Interviewer: The target is hydroxyacylglutathione hydrolase from Enterobacteriaceae: MNLISIPAFQDNYIWVLSEDSGRCLIVDPGEAAPVLAAIEQNRWQPEAILLTHHHHDHVGGVKKLREKFPAIAVYGPAETQDKGTTHIVKDGESISVLGREFSIFATPGHTLGHICFFSAPYLFCGDTMFSGGCGRLFEGLQSRCINHLRRLTPSLTKP

The starting minibinder is: MKKKNVVLIFDENGDFSLPIPDGSESMLQLIKQILKTGELLGFKINVKNEEDVKKQKEEFEKKFSKEEVEFAFMILSMVLVILRIIEMMRQ

Modelled complex:
């Protein structure tokens, strides 16, 4: 199993898990064009799309990918139901994709319906940790929290 | 470096890392520290489910600004998911 990143937009990724056979899944394809190019170059056969949340830079490529691959399954939270999702999933469920079990975890915050997908060793976090919507505010808050921890436990902040 | 759509790679012991350098390293370090000490912003963290995360958020709201609470909630949500994964991996 190979994990491949496809840069998208200014500050985002599209993720692909592929078998050596070329069978693959795509996580949060915000743009179709770079994914379609990668599929052609690597001779991949995409079987599924996994969506973590409904923002355009994660779902914007779904419609075109479904047109190109009509049998592709699209798993996403309820908030993606109008974004090309074929299978709505929620916290505590499991799905089988590429012969692998993926566990679904609700991670509300960035969006109310945000989910993560886990199939060992991979956790697809979407924008849970470092998103987007409050990016500069998160960076400032992150620094204050790190500095607070450094005052309490200095040995844990070494480079 | 990219800041969105993060993947974590877990090892057999439940430790985790980034597959590529993307600028998320300090956030990952903070989460690992919280997992190790069980504390965030001076509070002891004991989260087993979503309700525990909501309760902890309410406690933070008594002491911290709205922005700090939103950041803490994000951190607690990830801590909860990681703890659930570690437990799953030990079964």
């Amino acid at each position: 199993m190979n994990l491949i990143s496809i840069p998208a937009f200014q500050d985002n990724y599209i993720w692909v898990l592929s078998e050596d056979s070329g069978r693959c899944l795509i996580v949060d394809p915000g743009e179709a064009a770079p994914v379609l190019a990668a599929i052609e170059q690597n001779r991949w056969q995409p079987e599924a799309i996994l969506l973590t949340h409904h923002h355009h830079d994660h779902v914007g490529g779904v419609k075109k990918l479904r047109e190109k691959f009509p049998a592709i399954a699209v798993y996403g939270p309820a908030e993606t139901q109008d974004k090309g999702t074929t299978h709505i999933v929620k916290d505590g469920e499991s799905i089988s994709v590429l012969g692998r079990e993926f566990s679904i975890f609700a991670t509300p915050g960035h969006t109310l319906g945000h989910i993560c997908f886990f199939s060992a060793p991979y956790l697809f976090c979407g924008d849970t940790m470092f998103s987007g919507g409050c990016g500069r505010l998160f960076e400032g808050l992150q620094s204050r929290c790190i500095n607070h921890l450094r005052r309490l436990t200095p040995s844990l902040t070494k480079p | 470096m990219k800041k969105k759509n993060v993947v974590l790679i877990f090892d057999e012991n439940g430790d985790f890392s980034l597959p590529i350098p993307d600028g998320s390293e300090s956030m990952l370090q903070l989460i690992k520290q919280i997992l190790k000490t069980g504390e965030l912003l001076g509070f002891k963290i004991n989260v087993k489910n979503e309700e525990d995360v909501k309760k902890q958020k309410e406690e933070f709201e008594k002491k911290f600004s709205k922005e700090e609470v939103e950041f803490a909630f994000m951190i607690l949500s990830m801590v909860l998911v990681i703890l659930r994964i570690i437990e799953m991996m030990r079964q």

Designer: All structures and effects on binding here are computed predictions rather than measurements.

Interviewer: The first round is E68I. Binder Glu68 rests on target Leu141 and forms a salt bridge with target Arg144. What happens?

Designer: The calculation has no real preference, so the starting design remains the current lead. Ile68 lies against target His148 instead, suggesting that the salt bridge is dispensable.

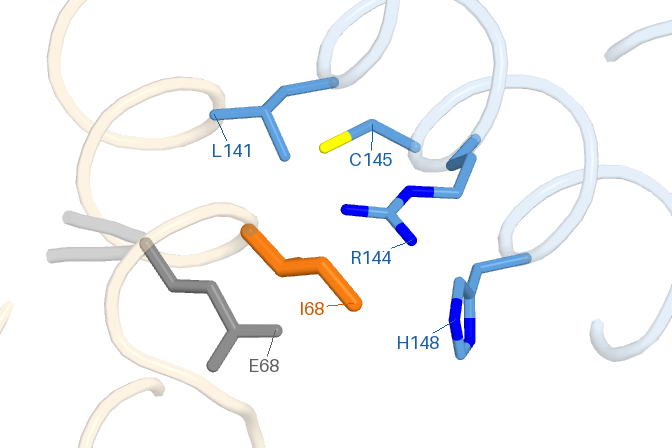
E68I near target Leu141, Arg144 and His148, with the old side chain gray, the new one orange and target residues blue. These views use one predicted model apiece and draw its polar contacts as dashes; a bond that most other predictions lack is treated as absent in the text.

Interviewer: Next come L8Q and Q29S. Binder Leu8, in a strand, pairs its backbone with target Leu123 and touches that residue and Cys125. Binder Gln29 has no lasting contact.

Designer: The pair is strongly disfavored, and no reliable complex emerges. A polar glutamine probably suits that hydrophobic patch poorly, though Q29S could contribute.

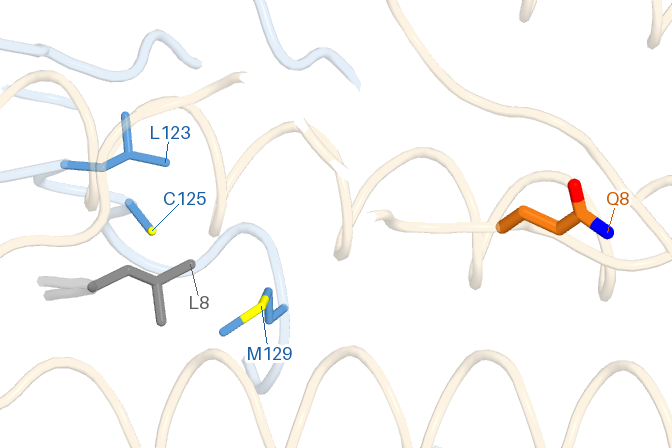
An overlay of L8Q near target Leu123, Cys125 and Met129.

Interviewer: What about E50S? Binder Glu50 only grazes target Ala106.

Designer: It makes little difference. Ser50 finds no stable partner, and there was apparently little to lose.

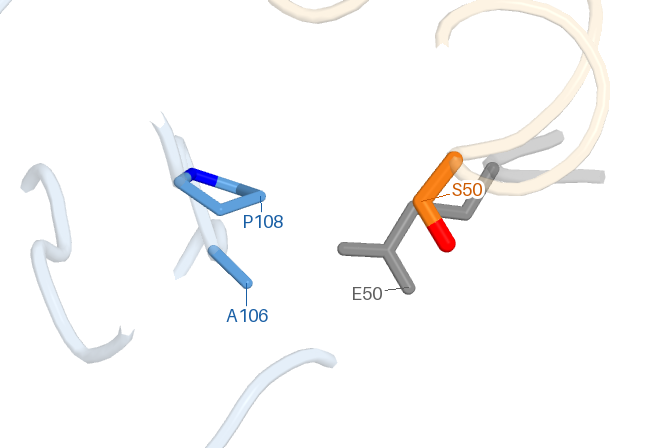
E50S near target Ala106 and Pro108.

Interviewer: Now N5Y with Q33V. Binder Asn5 hydrogen-bonds to the backbone of target Tyr13, while its own backbone bonds to target Trp15, Gly126 and Asp127. Binder Gln33 touches target Leu149 and Leu156.

Designer: The calculation heavily disfavors them. Tyr5 merely brushes target Gly126, and Val33 loses contact. The ring is probably too large for asparagine's polar niche, but neither change is isolated.

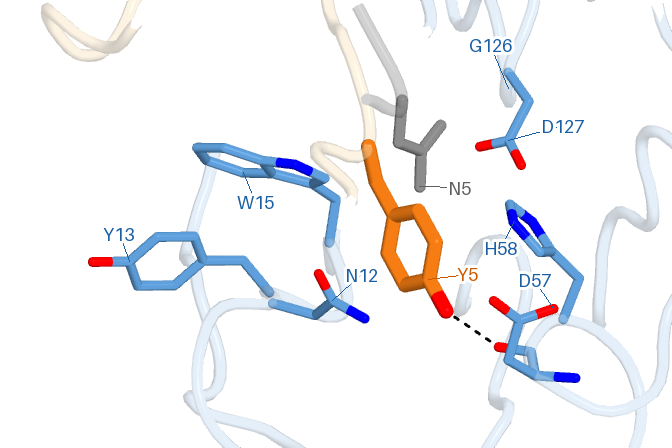
N5Y near target Tyr13, Trp15, Gly126 and Asp127.

Interviewer: And L80Y with I85V? Binder Leu80 has no regular partner, while binder Ile85 nestles against target Phe105, Phe118 and Leu123.

Designer: They come out about level with the current lead. Tyr80 stays unengaged, and Val85 keeps the same partners, so a slightly smaller aliphatic side chain seems sufficient.

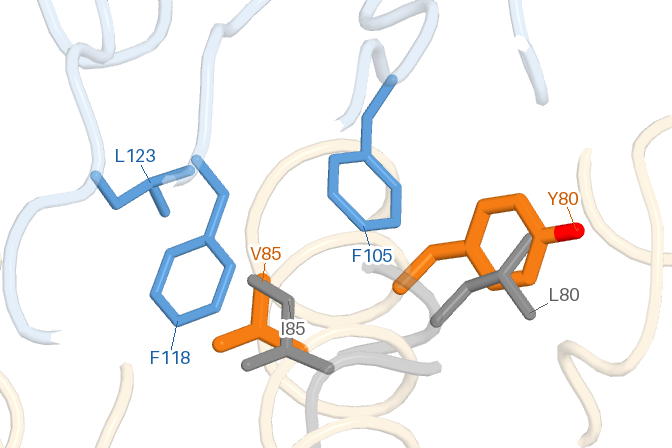
I85V and L80Y with target Phe105, Phe118 and Leu123.

Interviewer: Then I9F and I85Y. Binder Ile9 lies on target Pro121 and Tyr122, and Ile85 has that same hydrophobic patch.

Designer: This combination is sharply disfavored. Phe9 keeps its partners, but Tyr85 leaves target Phe105 and Leu123, touching Phe118 and Ala120. I suspect crowding at 85, without clearing I9F.

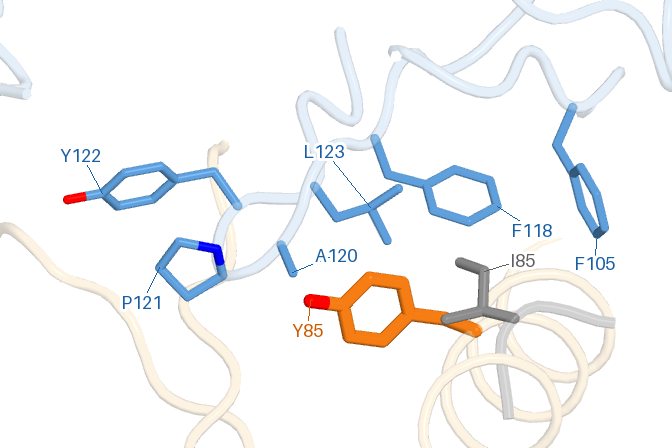
I85Y near target Phe105, Phe118, Ala120 and Leu123.

Interviewer: How does K2V fare? Binder Lys2 just skims target Asp11.

Designer: It is neither favored nor disfavored. Val2 settles against target Phe130, while contacts elsewhere come and go, perhaps cancelling out.

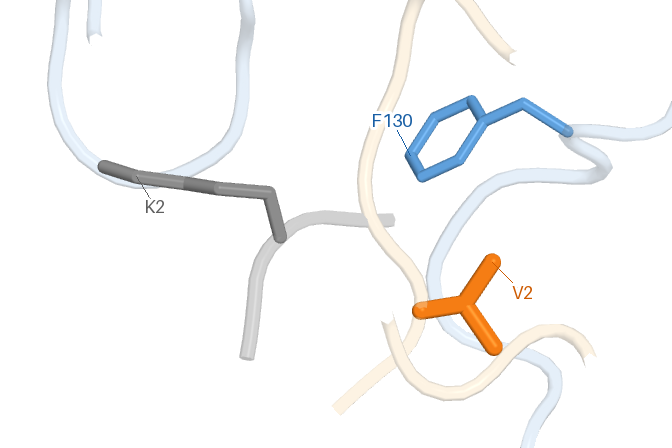
An overlay of K2V beside target Phe130.

Interviewer: Take K3G with E50R. Binder Lys3 lightly touches target Asp11 and Phe130, and Glu50 grazes target Ala106.

Designer: The result is essentially a tie. Gly3's backbone hydrogen-bonds to target Asn12 and Arg50 reaches target Pro108, but binder Lys4 loses its hold on target Asp11 and Asn12. That looks like an even trade.

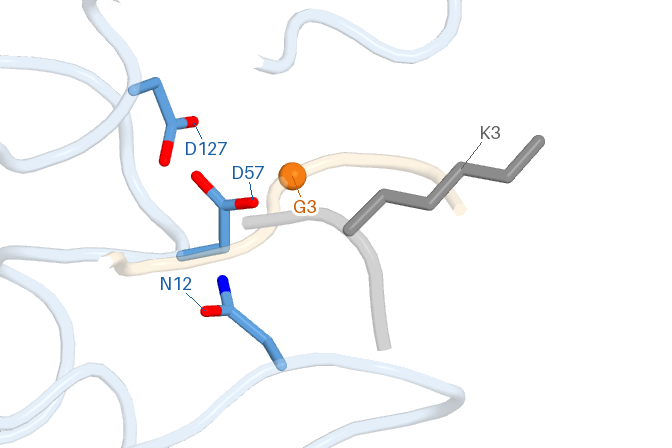
An overlay of K3G near target Asn12, Asp57 and Asp127.

Interviewer: Next, P19A with E68I. Binder Pro19 sits on target Leu3 and Trp15, and Glu68 meets target Leu141 and Arg144.

Designer: The pair is favored by the calculation and becomes the current lead. The binder repositions: Ala19 keeps target Trp15, Ile68 meets target Leu156, and binder Asp22 gains a hydrogen bond to target Tyr13. Removing proline may let the loop relax. E68I alone was neutral, so the gain could come from P19A or the combination.

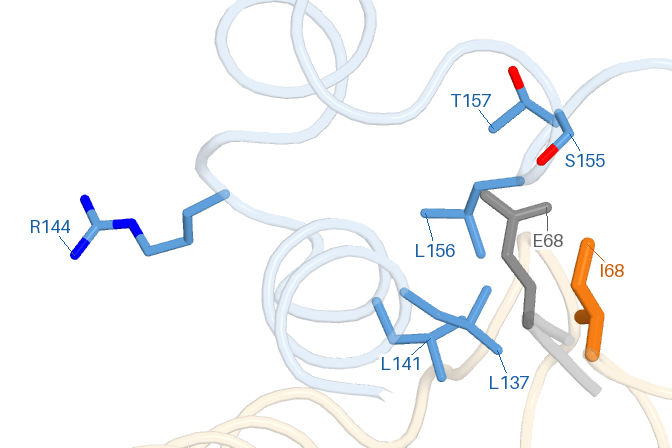
E68I near target Leu141, Arg144 and Leu156.

Interviewer: On that background, K3T and I85V? Binder Lys3 still skims target Asp11 and Phe130, and Ile85 contacts target Phe105, Phe118 and Leu123.

Designer: The calculation is indifferent. Thr3 stays peripheral, and Val85 again preserves the packing, which probably explains the tie.

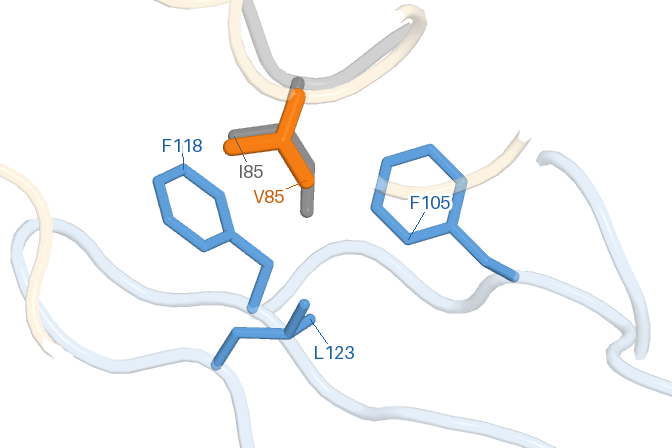
I85V beside target Phe105, Phe118 and Leu123.

Interviewer: What about I85W alone, against those same hydrophobic residues?

Designer: It is strongly disfavored. Trp85 hydrogen-bonds to target Ser103 and keeps both phenylalanines, but loses Leu123 as the binder shifts. With valine tolerated and the tyrosine variant disfavored, the site appears too tight for large rings.

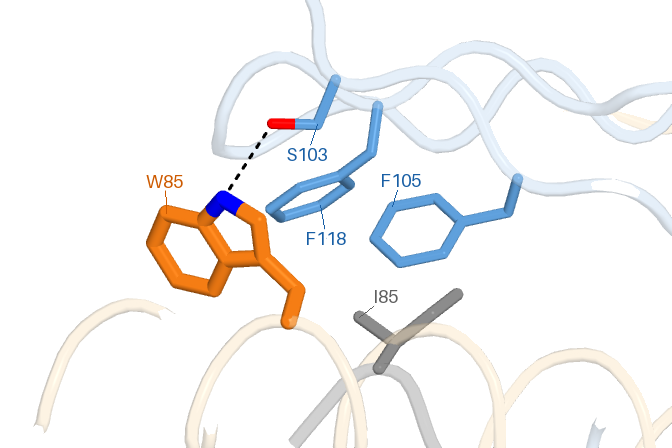
An overlay of I85W near target Ser103, Phe105 and Phe118.

Interviewer: Now K4E and I31R. Binder Lys4 forms salt bridges with target Asp11 and Asp57, and binder Ile31 leans on target Met129.

Designer: Together they are disfavored by a wide margin. The binder moves, Glu4 sits near the like charges of target Asp57 and Asp127, and Arg31 has no stable contact. Repulsion and lost hydrophobic packing are both plausible causes.

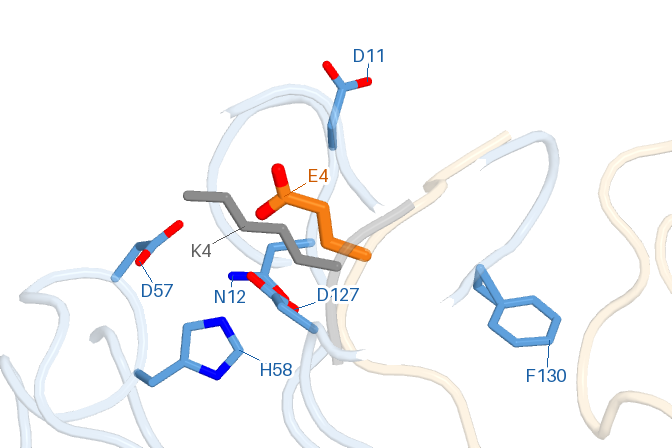
K4E near target Asp11, Asp57 and Asp127.

Interviewer: And R84N? Binder Arg84 has a salt bridge to target Asp91 and lies across target Phe105.

Designer: The calculation strongly disfavors it. Asn84 holds neither partner, and the binder's placement changes. Asparagine presumably lacks the reach and charge this site suits.

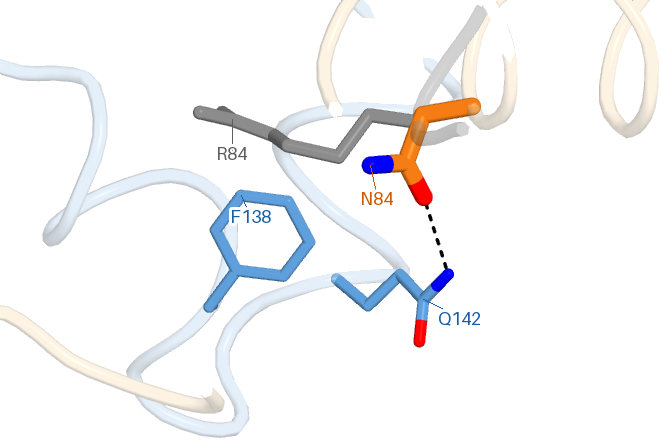
An overlay of R84N with target Phe138 and Gln142.

Interviewer: Then D22S, where binder Asp22 touches and hydrogen-bonds to target Tyr13.

Designer: Little changes overall. Ser22 lets go of the target, so that bond seems to contribute little.

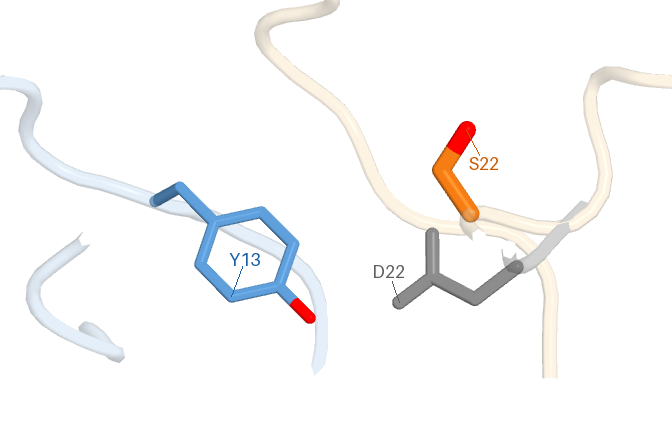
D22S beside target Tyr13.

Interviewer: What of S77N? Binder Ser77 touches target Thr107 and hydrogen-bonds to the backbone of target Pro108.

Designer: This change is favored and joins P19A and E68I in the current lead. Asn77 keeps both interactions and also presses against Pro108. The larger polar side chain probably fills the space better, though binder Glu50 also escapes the nearby negative charge of target Asp91.

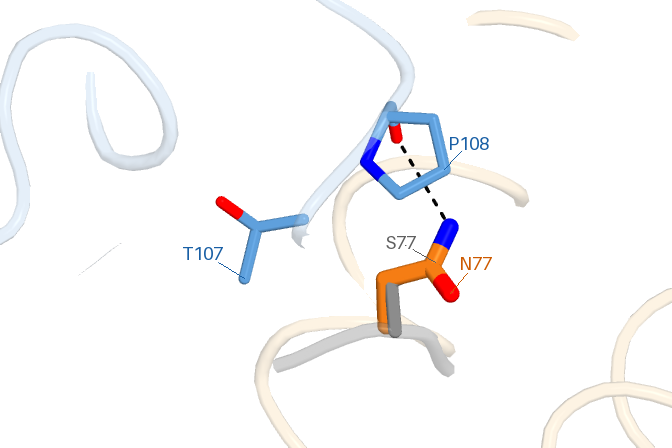
S77N beside target Thr107 and Pro108.

Interviewer: Next is L41I. Binder Leu41 now rests on target Phe138 and Leu141, with a backbone hydrogen bond to target Gln142.

Designer: It is disfavored. Ile41 loses those contacts and only brushes target Leu149. Branching nearer the backbone may spoil the fit despite the similar hydrophobicity.

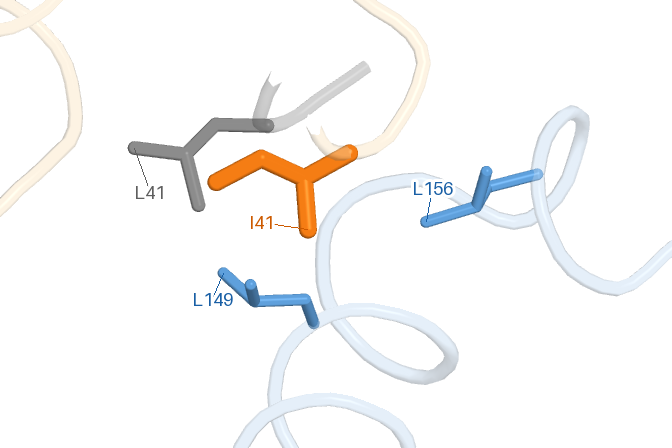
An overlay of L41I with target Leu149 and Leu156.

Interviewer: How about L8R with I31A? Binder Leu8 lies against target Leu123 and Cys125, and Ile31 against target Met129.

Designer: They are heavily disfavored, yielding no dependable binding arrangement. As with glutamine, a polar side chain at 8 probably clashes with its nonpolar surroundings, but trimming Ile31 may also matter.

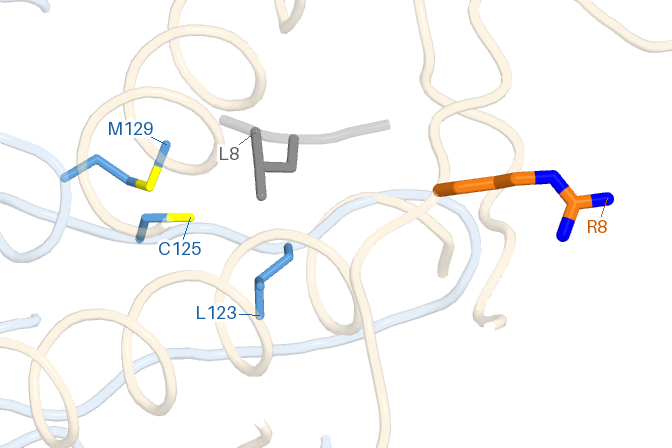
An overlay of L8R near target Leu123, Cys125 and Met129.

Interviewer: And M27S with R84H? Binder Met27 touches target Met129, and Arg84 now just rests on target Phe105.

Designer: The calculation disfavors them severely and cannot place the binder with confidence. Both shorten a contacting side chain. R84N makes position 84 a suspect, but M27S could share the blame.

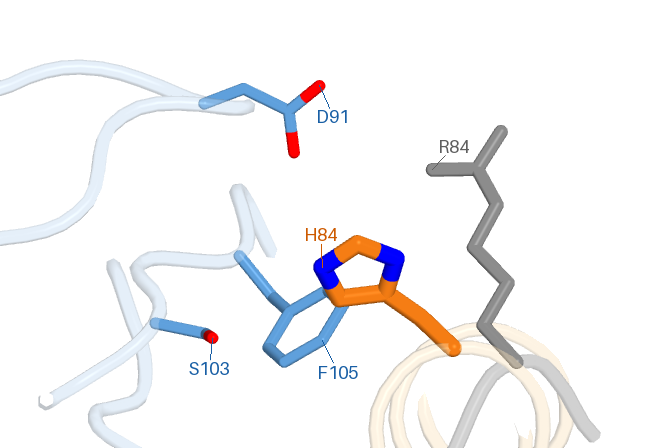
An overlay of R84H near target Asp91, Ser103 and Phe105.

Interviewer: Which design comes out best overall?

Designer: The one carrying P19A, E68I and S77N, which is strongly favored over the start and has a confidently predicted interface: MKKKNVVLIFDENGDFSLAIPDGSESMLQLIKQILKTGELLGFKINVKNEEDVKKQKEEFEKKFSKEIVEFAFMILNMVLVILRIIEMMRQ

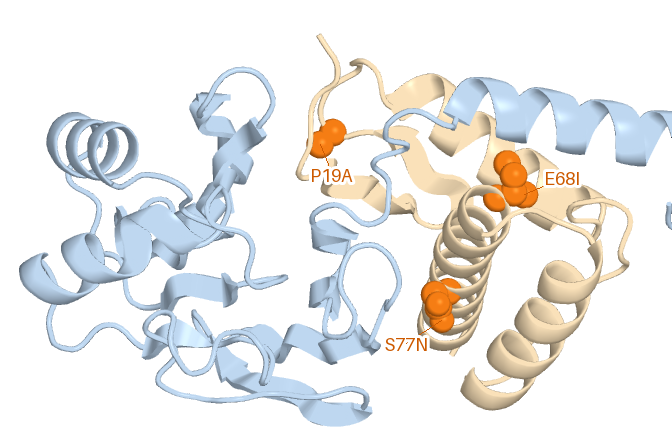
The whole final complex, with the target pale blue, the binder pale orange and side chains differing from the start as orange spheres.

Interviewer: So what does this target want from a binder?

Designer: The predictions favor a binder strand, residues 6 to 10, paired with the target backbone from Pro121 to Gly126, with hydrophobic Leu8 against target Leu123 and Cys125. Just before it, they favor positive Lys4 among the target's aspartates and compact, polar Asn5. Binder Met27 and Ile31 supply nonpolar cover for target Met129. Much of this evidence comes from paired changes, so it is tentative.

Single changes speak more clearly. On the binder, they favor asparagine at 77 beside target Pro108, leucine at 41 on target Phe138 and Leu141, and the long arginine at 84 over target Phe105. Position 85 suits isoleucine or valine. Ala19 and Ile68 are favored together, with Ile68 ending up against target Leu137, Phe138 and Leu141, while binder positions 2, 3, 22, 50 and 80 appear tolerant.

The predictions argue against large rings at 5 or 85, polar side chains at 8, a negative charge at 4, and shortening Arg84.